The target is the THUMP domain of the probable tRNA sulfurtransferase from Staphylococcus saprophyticus subsp. saprophyticus.

Target sequence: EEMCNRLKKVFGIYSISPVLKIEKTVEAVNELAVRFAKEYADGDTFKIDVKRSDKNFPYDTYALQRTVGGAVLDATNHLSVDVHNPDHNIKVEVRLDAIYMYDQV

Starting minibinder sequence: DEMEKVKKVAIKAAEFARDLYGDIIPFSYEVKVEGKKIIITLFVDDEEDFKHLAEFIENVVDDYVDLENFVLEFRKEPLSNQ

Here is the predicted structure of the unmutated complex.
């Protein structure tokens, strides 16, 4: 963590978080997104980015972004959405085998 | 007929963008068909807002149609031109 912060200050490098593989349900996505967001500082901003390579998943890009964004806002009430230069970019990738999620700055 | 279906999907995608982002990104839009090209004009002042809206709309269109068969073109205009 400290080493990653030093590199970002010197080179502007985006931080890398672990990619977490989760069950293909909206409930699992919402739970993990809220877990990420609970570690954010008051007043931080976030956005949700969704990419779907599994077109048969019953929630499309709009539905996932709306639902997950709503879950985070409902659970934290100290955060806001910013698509310009968010403090946190929560990534959700829906693949054939699983959903993969990570937090990117 | 096929281009009209894609146009309807593009309009739906733009309406989804308005629902999600309309409170934080002031914008409006027009969708036109020109041959095999769908032209989406976004009336929005900020370049990063334009890029975000365009990426979101493209991803939504891709949920419903195969993008390989037509050209999806985004144009930025100032809000004052709407």

Every structure and every effect on binding described here is a computed prediction, not a measurement.

What happens if we change the binder's Asp1 to Ser and Ile24 to Gln? The pair is predicted to strengthen binding, and it becomes the baseline. Position 1 has no steady contact with the target in either form. In helix 1, Ile24 only grazes the target's Val81 and Val83, whereas Gln24 hydrogen-bonds to both their backbones, rests against Val83, and bonds through its own backbone to target His84. An amide suits exposed loop backbone, so Gln24 is the likelier contributor, even as binder Asp46 and His52 lose contacts with that loop.

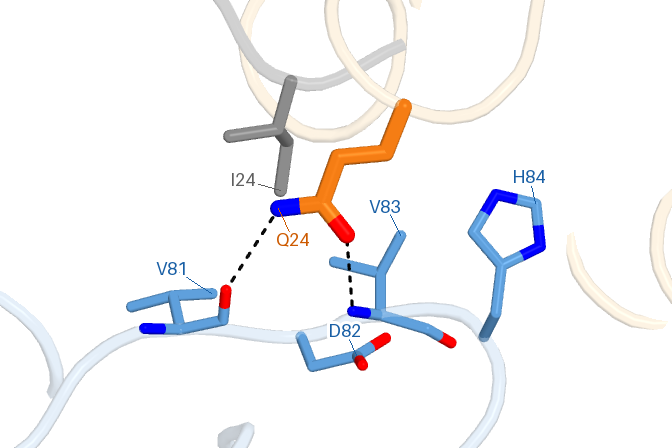
Ile24 to Gln beside target Val81, Val83 and His84, with the old side chain gray, the new one orange and target residues blue. The close-ups each come from a single predicted structure, whose polar contacts are dashed; the text counts only contacts that most of the models share.

Now, what about Ile25 to His, in the adjoining binder loop? This is predicted to destabilize the complex severely, so the baseline stands. Ile25 lies against the target's Val83 and His84, and with histidine the binder can no longer be placed reliably. A polar ring is probably a poor partner for the nonpolar valine.

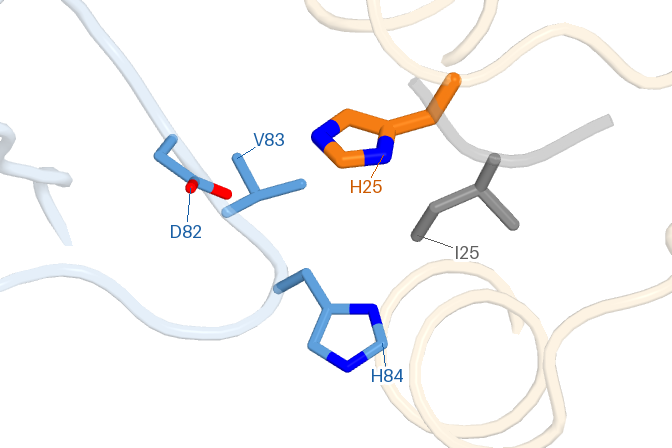
Ile25 to His, near target Asp82, Val83 and His84.

How does the binder fare with Gln24 to Asp and Glu55 to Thr? Predicted binding is much weaker, and neither substitution is kept. No dependable arrangement emerges, so we reason from the old contacts. Glu55, in helix 2, has no steady partner, while Gln24 bonds to the backbone of target Val81 and Val83. Aspartate cannot donate hydrogen bonds as an amide does, making it the stronger suspect.

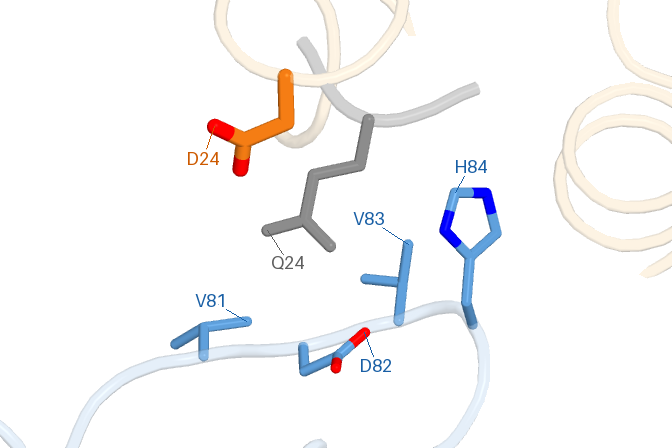
Gln24 to Asp, alongside target Val81 through His84.

Suppose a round combines Phe16 to Leu, Gln24 to Ile and His52 to Tyr in the binder: what follows? The set is predicted to weaken binding and is dropped. In the baseline, Phe16 touches target Tyr62 and His52 hydrogen-bonds to target Lys47. Restoring Ile24 removes the amide that engages the target's loop, which may account for the loss, but the variant's placement is too uncertain to tell.

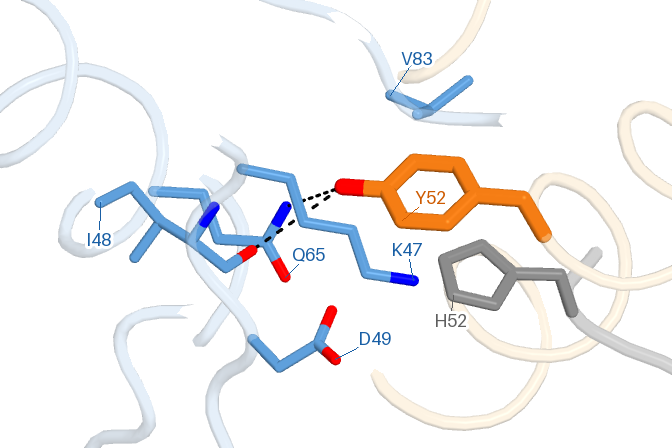
His52 to Tyr, with target Lys47, Asp49, Gln65 and Val83.

What would you expect from the binder substitutions Gln24 to Arg, Asp49 to Ile and Phe56 to Glu? They are predicted to destabilize the complex greatly, and we keep the baseline. Besides replacing Gln24, they remove a hydrogen bond to target His84 and put a charge where Phe56, in helix 2, lies across target Thr61, Tyr62 and Gln65. Any of these could be costly, and there is no trustworthy bound structure to inspect.

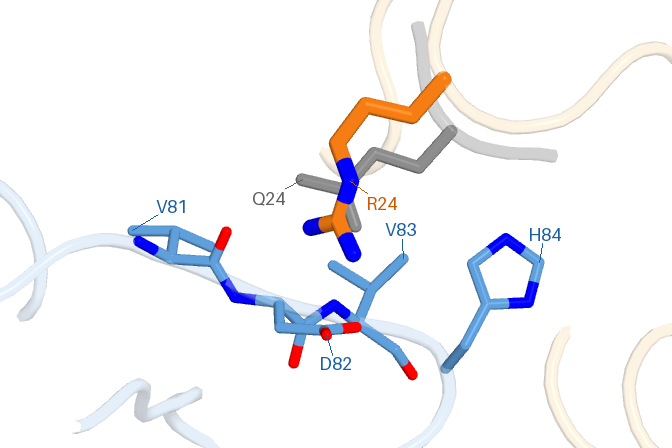
Gln24 to Arg near target Val81 through His84, with the variant laid onto the earlier design's pose.

And the binder's Phe16 to Val, alone? It is predicted to weaken binding sharply and is discarded. Phe16 sits against target Tyr62, and with valine the binder finds no clear position. Valine branches close to the backbone and is a poor helix former, so the trouble may lie in the shape of helix 1 and need not be the missing ring.

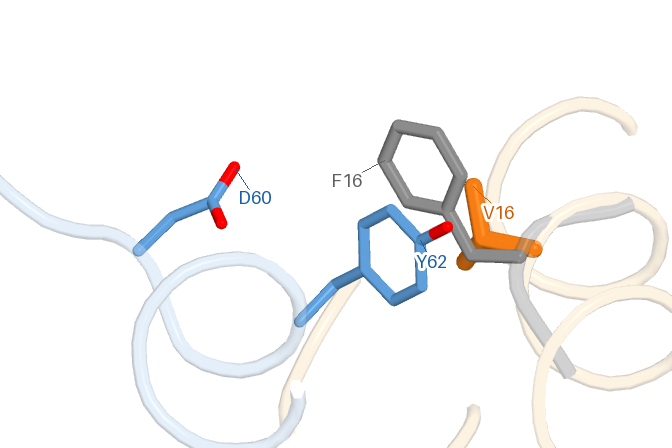
Phe16 to Val, near target Asp60 and Tyr62.

What does one extra methylene do, in the binder's Asp19 to Glu? The complex is predicted to be less stable, so aspartate stays. From helix 1, Asp19 touches and hydrogen-bonds to target Tyr62 and forms a salt bridge with target Arg66. Glu19 retains only the packing against Tyr62. Since the charge is the same, reach and geometry appear to matter here.

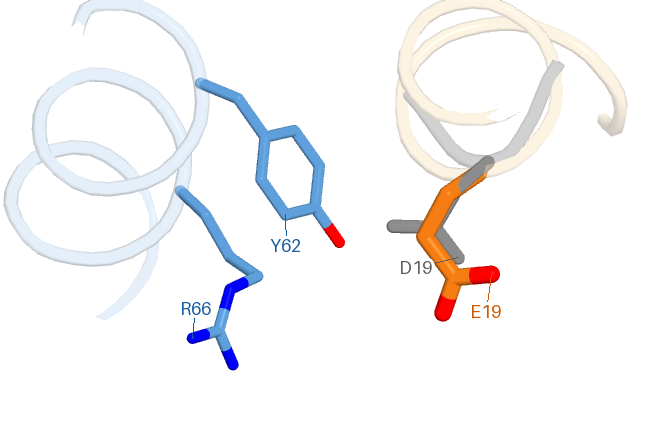
Asp19 to Glu, with target Tyr62 and Arg66.

Where do Phe16 to Val, Ile25 to Leu and Asp63 to Thr take the binder? To far weaker predicted binding, which leaves the baseline in place. Asp63, in helix 2, forms a salt bridge with target Arg52 and hydrogen-bonds to the side chain and backbone of target Thr61. The new contacts are uncertain, but threonine cannot supply that charge. Still, Val16 is damaging by itself, so we cannot assign a cost to the other two.

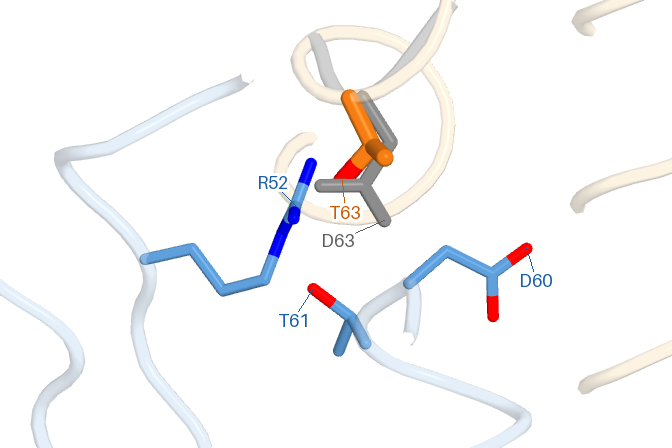
Asp63 to Thr by target Arg52, Asp60 and Thr61, with the variant superimposed on the earlier design's pose.

What if the binder takes Asp19 to Val, Asp63 to Tyr and Asp66 to Trp? A large destabilization is predicted, and all three are rejected. Asp66, in a loop, merely brushes target Lys55, but the other two aspartates pair with target Arg66 and Arg52. Losing both salt bridges while adding bulky rings plausibly explains why no convincing docked arrangement appears.

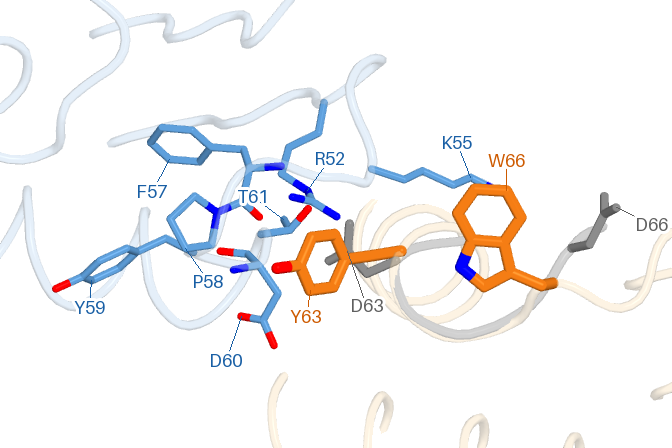
Asp63 to Tyr and Asp66 to Trp, overlaid on the earlier design's pose, near target Arg52, Lys55, Asp60 and Thr61.

How about His52 to Ile, in the binder's helix 2? This substitution is predicted to strengthen binding greatly, and it joins the baseline. His52 hydrogen-bonds to target Lys47, whereas Ile52 gives up that bond and only skims target Val83 and His84. Such light contacts do not explain so large a gain, although an aliphatic side chain may sit more comfortably near Val83.

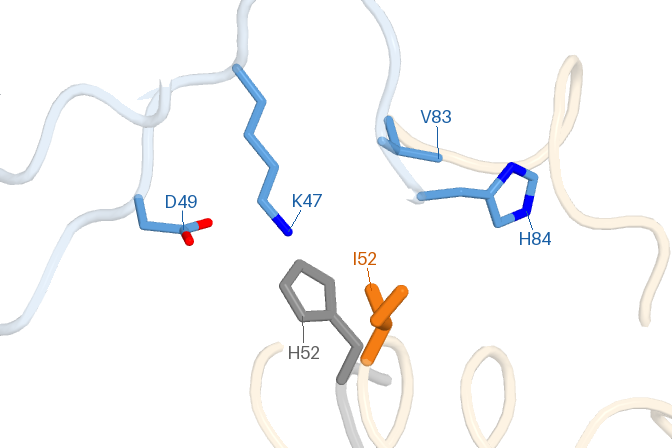
His52 to Ile, among target Lys47, Asp49, Val83 and His84.

With Ile52 in place, what comes of the binder's Gln24 to Tyr and Asp49 to Asn? Together they are predicted to weaken binding substantially, and neither is retained. Asn49 preserves the hydrogen bond to target His84. Tyr24 leans on target Val81 and Val83 but loses the glutamine's hydrogen bonds, and binder Ile25 slips off His84. Packing at position 24 seems not to replace backbone pairing, though the lost charge at 49 may also count.

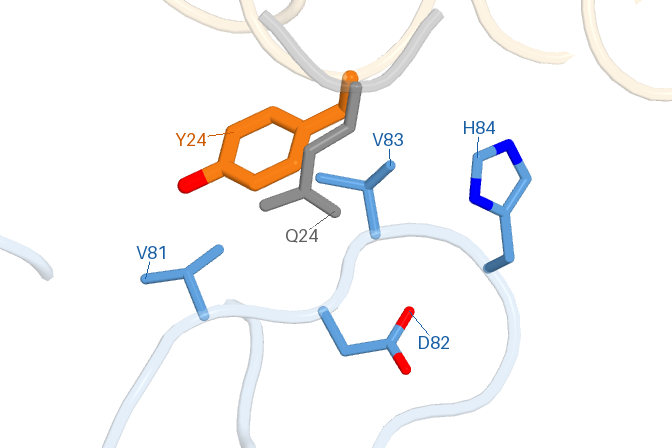
Gln24 to Tyr, beside target Val81 through His84.

Which way does the binder go with Asp19 to Leu, Ile25 to Met and Phe56 to Tyr? This round is predicted to destabilize the complex, so the baseline holds. Met25 keeps the contacts with target Val83 and His84. Leu19 still touches target Tyr62, but without the hydrogen bond or the salt bridge to Arg66. Tyr56 gains a hydrogen bond to target Gln65 as binder Tyr21 loses its own, and it leaves target Thr61 and Tyr62. New contacts elsewhere, including binder Asn59 with the backbone of target Val50, apparently do not compensate.

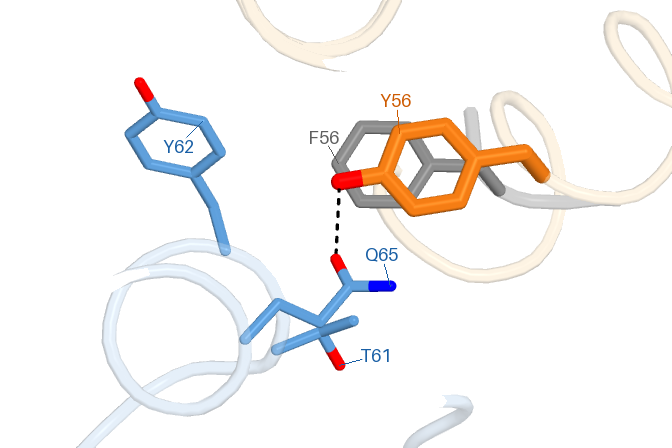
Phe56 to Tyr, with target Thr61, Tyr62 and Gln65.

What do three leucines do in the binder, as Ile25 to Leu, Asp49 to Leu and Asp66 to Leu? Binding is predicted to weaken markedly, and they are set aside. Leu25 still meets target Val83 and His84, and Leu66 loses only a faint touch on target Lys55. Leu49, however, cannot hydrogen-bond to His84, and binder Gln24 loses its packing on Val83 and its backbone bond to His84. Although binder Asp46 picks up a bond to that histidine, the hold on this loop seems to loosen.

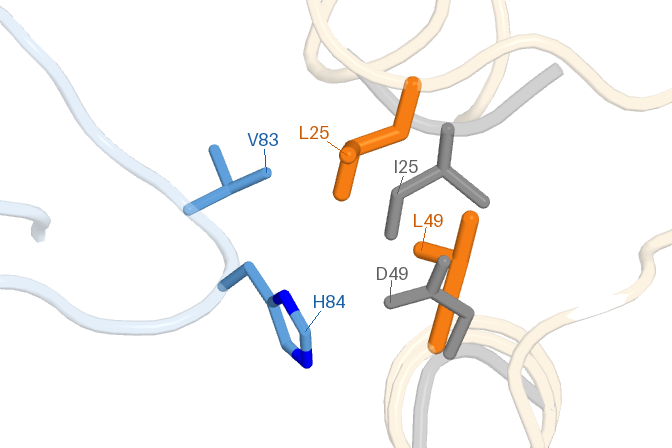
Ile25 to Leu and Asp49 to Leu, near target Val83 and His84.

What is the effect of Phe16 to Val, Val60 to Asn and Tyr64 to Gln in the binder? The predicted complex is far less stable, and the baseline is unchanged. In helix 2, Val60 rests on target Thr61, while Tyr64 both touches and hydrogen-bonds to target Asp60. The variant has no well-defined placement, and since Val16 alone could produce that, we learn little about the two amides.

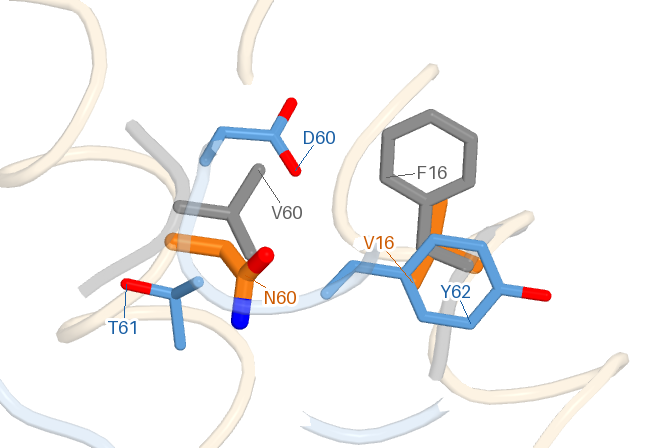
Val60 to Asn and Phe16 to Val, with target Asp60, Thr61 and Tyr62.

How does Thr41 to Ile, in the binder's second strand, play out? Predicted binding is essentially unchanged, and Thr41 remains. Both side chains suit a strand and neither makes steady contact with the target, which probably explains the indifference.

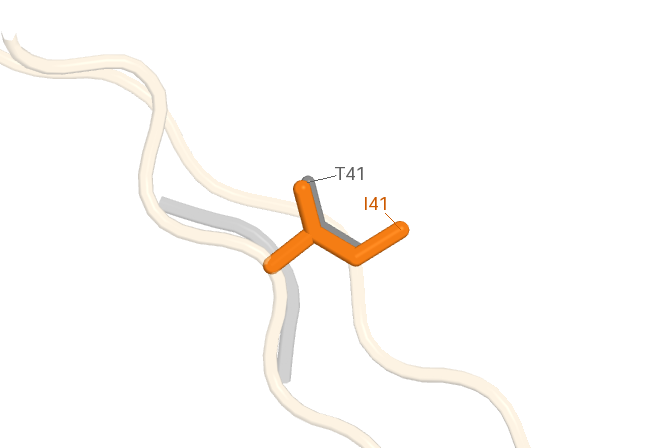
Thr41 to Ile, with no target residue close enough to draw.

And Lys8 to Asn, in the binder's helix 1? The complex is predicted to be about as stable as before, so the baseline keeps Lys8. Although this helix supplies much of the interface, position 8 has no lasting target contact with either side chain.

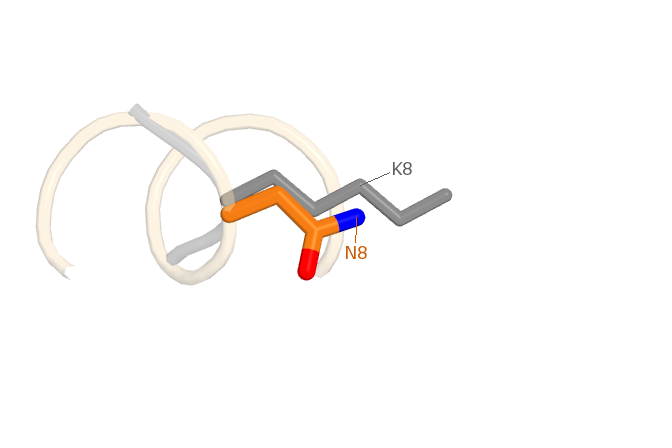
Lys8 to Asn, with no target residue near enough to appear.

What happens when the binder receives Phe16 to Ala, Lys51 to Glu and Val71 to Pro? The trio is predicted to stabilize the complex and becomes the baseline. Ala16 still touches target Tyr62, while position 51 in helix 2 and position 71 in a loop have no steady target contact before or after. Binder Gln24 and Ile25 actually lose contacts with target His84, so the contacts do not explain the gain, and no single substitution can claim it. Alanine does favor helices, which fits the idea that valine's problem is its branching.

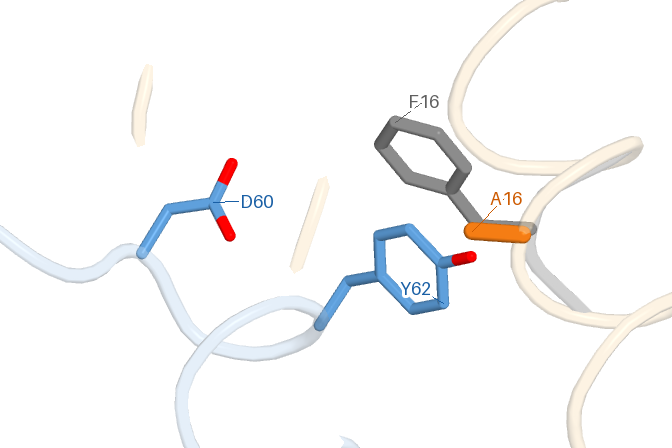
Phe16 to Ala, near target Asp60 and Tyr62.

What of Asp19 to Arg, Glu48 to His and Asp63 to Gln in the binder? They are predicted to weaken binding drastically and are not adopted. Glu48 hardly reaches target His84, but Arg19 would put a positive charge by target Arg66, and Gln63 cannot form the salt bridge to target Arg52. The variant cannot be positioned with confidence, so lost charge pairing remains an inference.

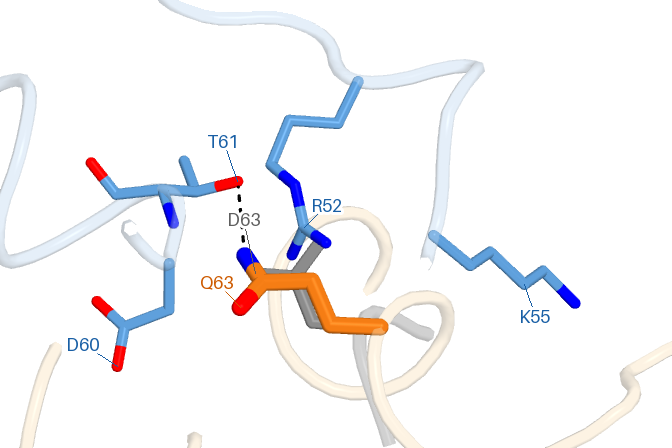
Asp63 to Gln near target Arg52, Lys55, Asp60 and Thr61, with the variant laid onto the earlier design's pose.

So where do we end up? The best design carries Asp1 to Ser, Phe16 to Ala, Ile24 to Gln, Lys51 to Glu, His52 to Ile and Val71 to Pro. It is predicted to bind far more strongly than the starting design, with a confidently modelled interface.

Final sequence: SEMEKVKKVAIKAAEAARDLYGDQIPFSYEVKVEGKKIIITLFVDDEEDFEILAEFIENVVDDYVDLENFPLEFRKEPLSNQ

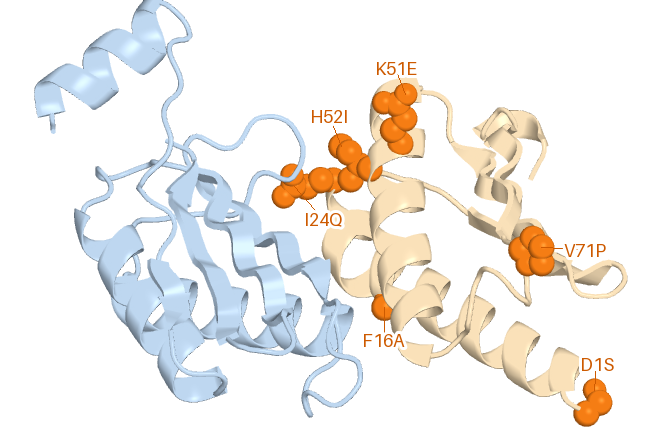
The whole final complex, with the target pale blue, the binder pale orange and side chains that differ from the start as orange spheres.

What, then, does this target want from a binder? Along the target loop from Val81 to His84, the predictions favor a binder amide at 24 to pair with backbone, a nonpolar side chain at 25, a hydrogen-bonding aspartate at 49 and isoleucine at 52. Around target Thr61, Tyr62 and Gln65, they favor keeping the binder's Phe56, with Leu20, Tyr21 and Val60 alongside, while alanine suffices at 16. Binder Asp19, Asp62 and Asp63 meet the target's Arg66, Lys55 and Arg52, respectively, and binder Tyr64 bonds to target Asp60.

The clearest things to avoid, each predicted to weaken binding alone, are valine at binder position 16, glutamate at 19 and histidine at 25. Replacing the binder's Gln24, Asp49, Phe56 or Asp63 is also disfavored in the predictions, though that evidence comes only from combined substitutions.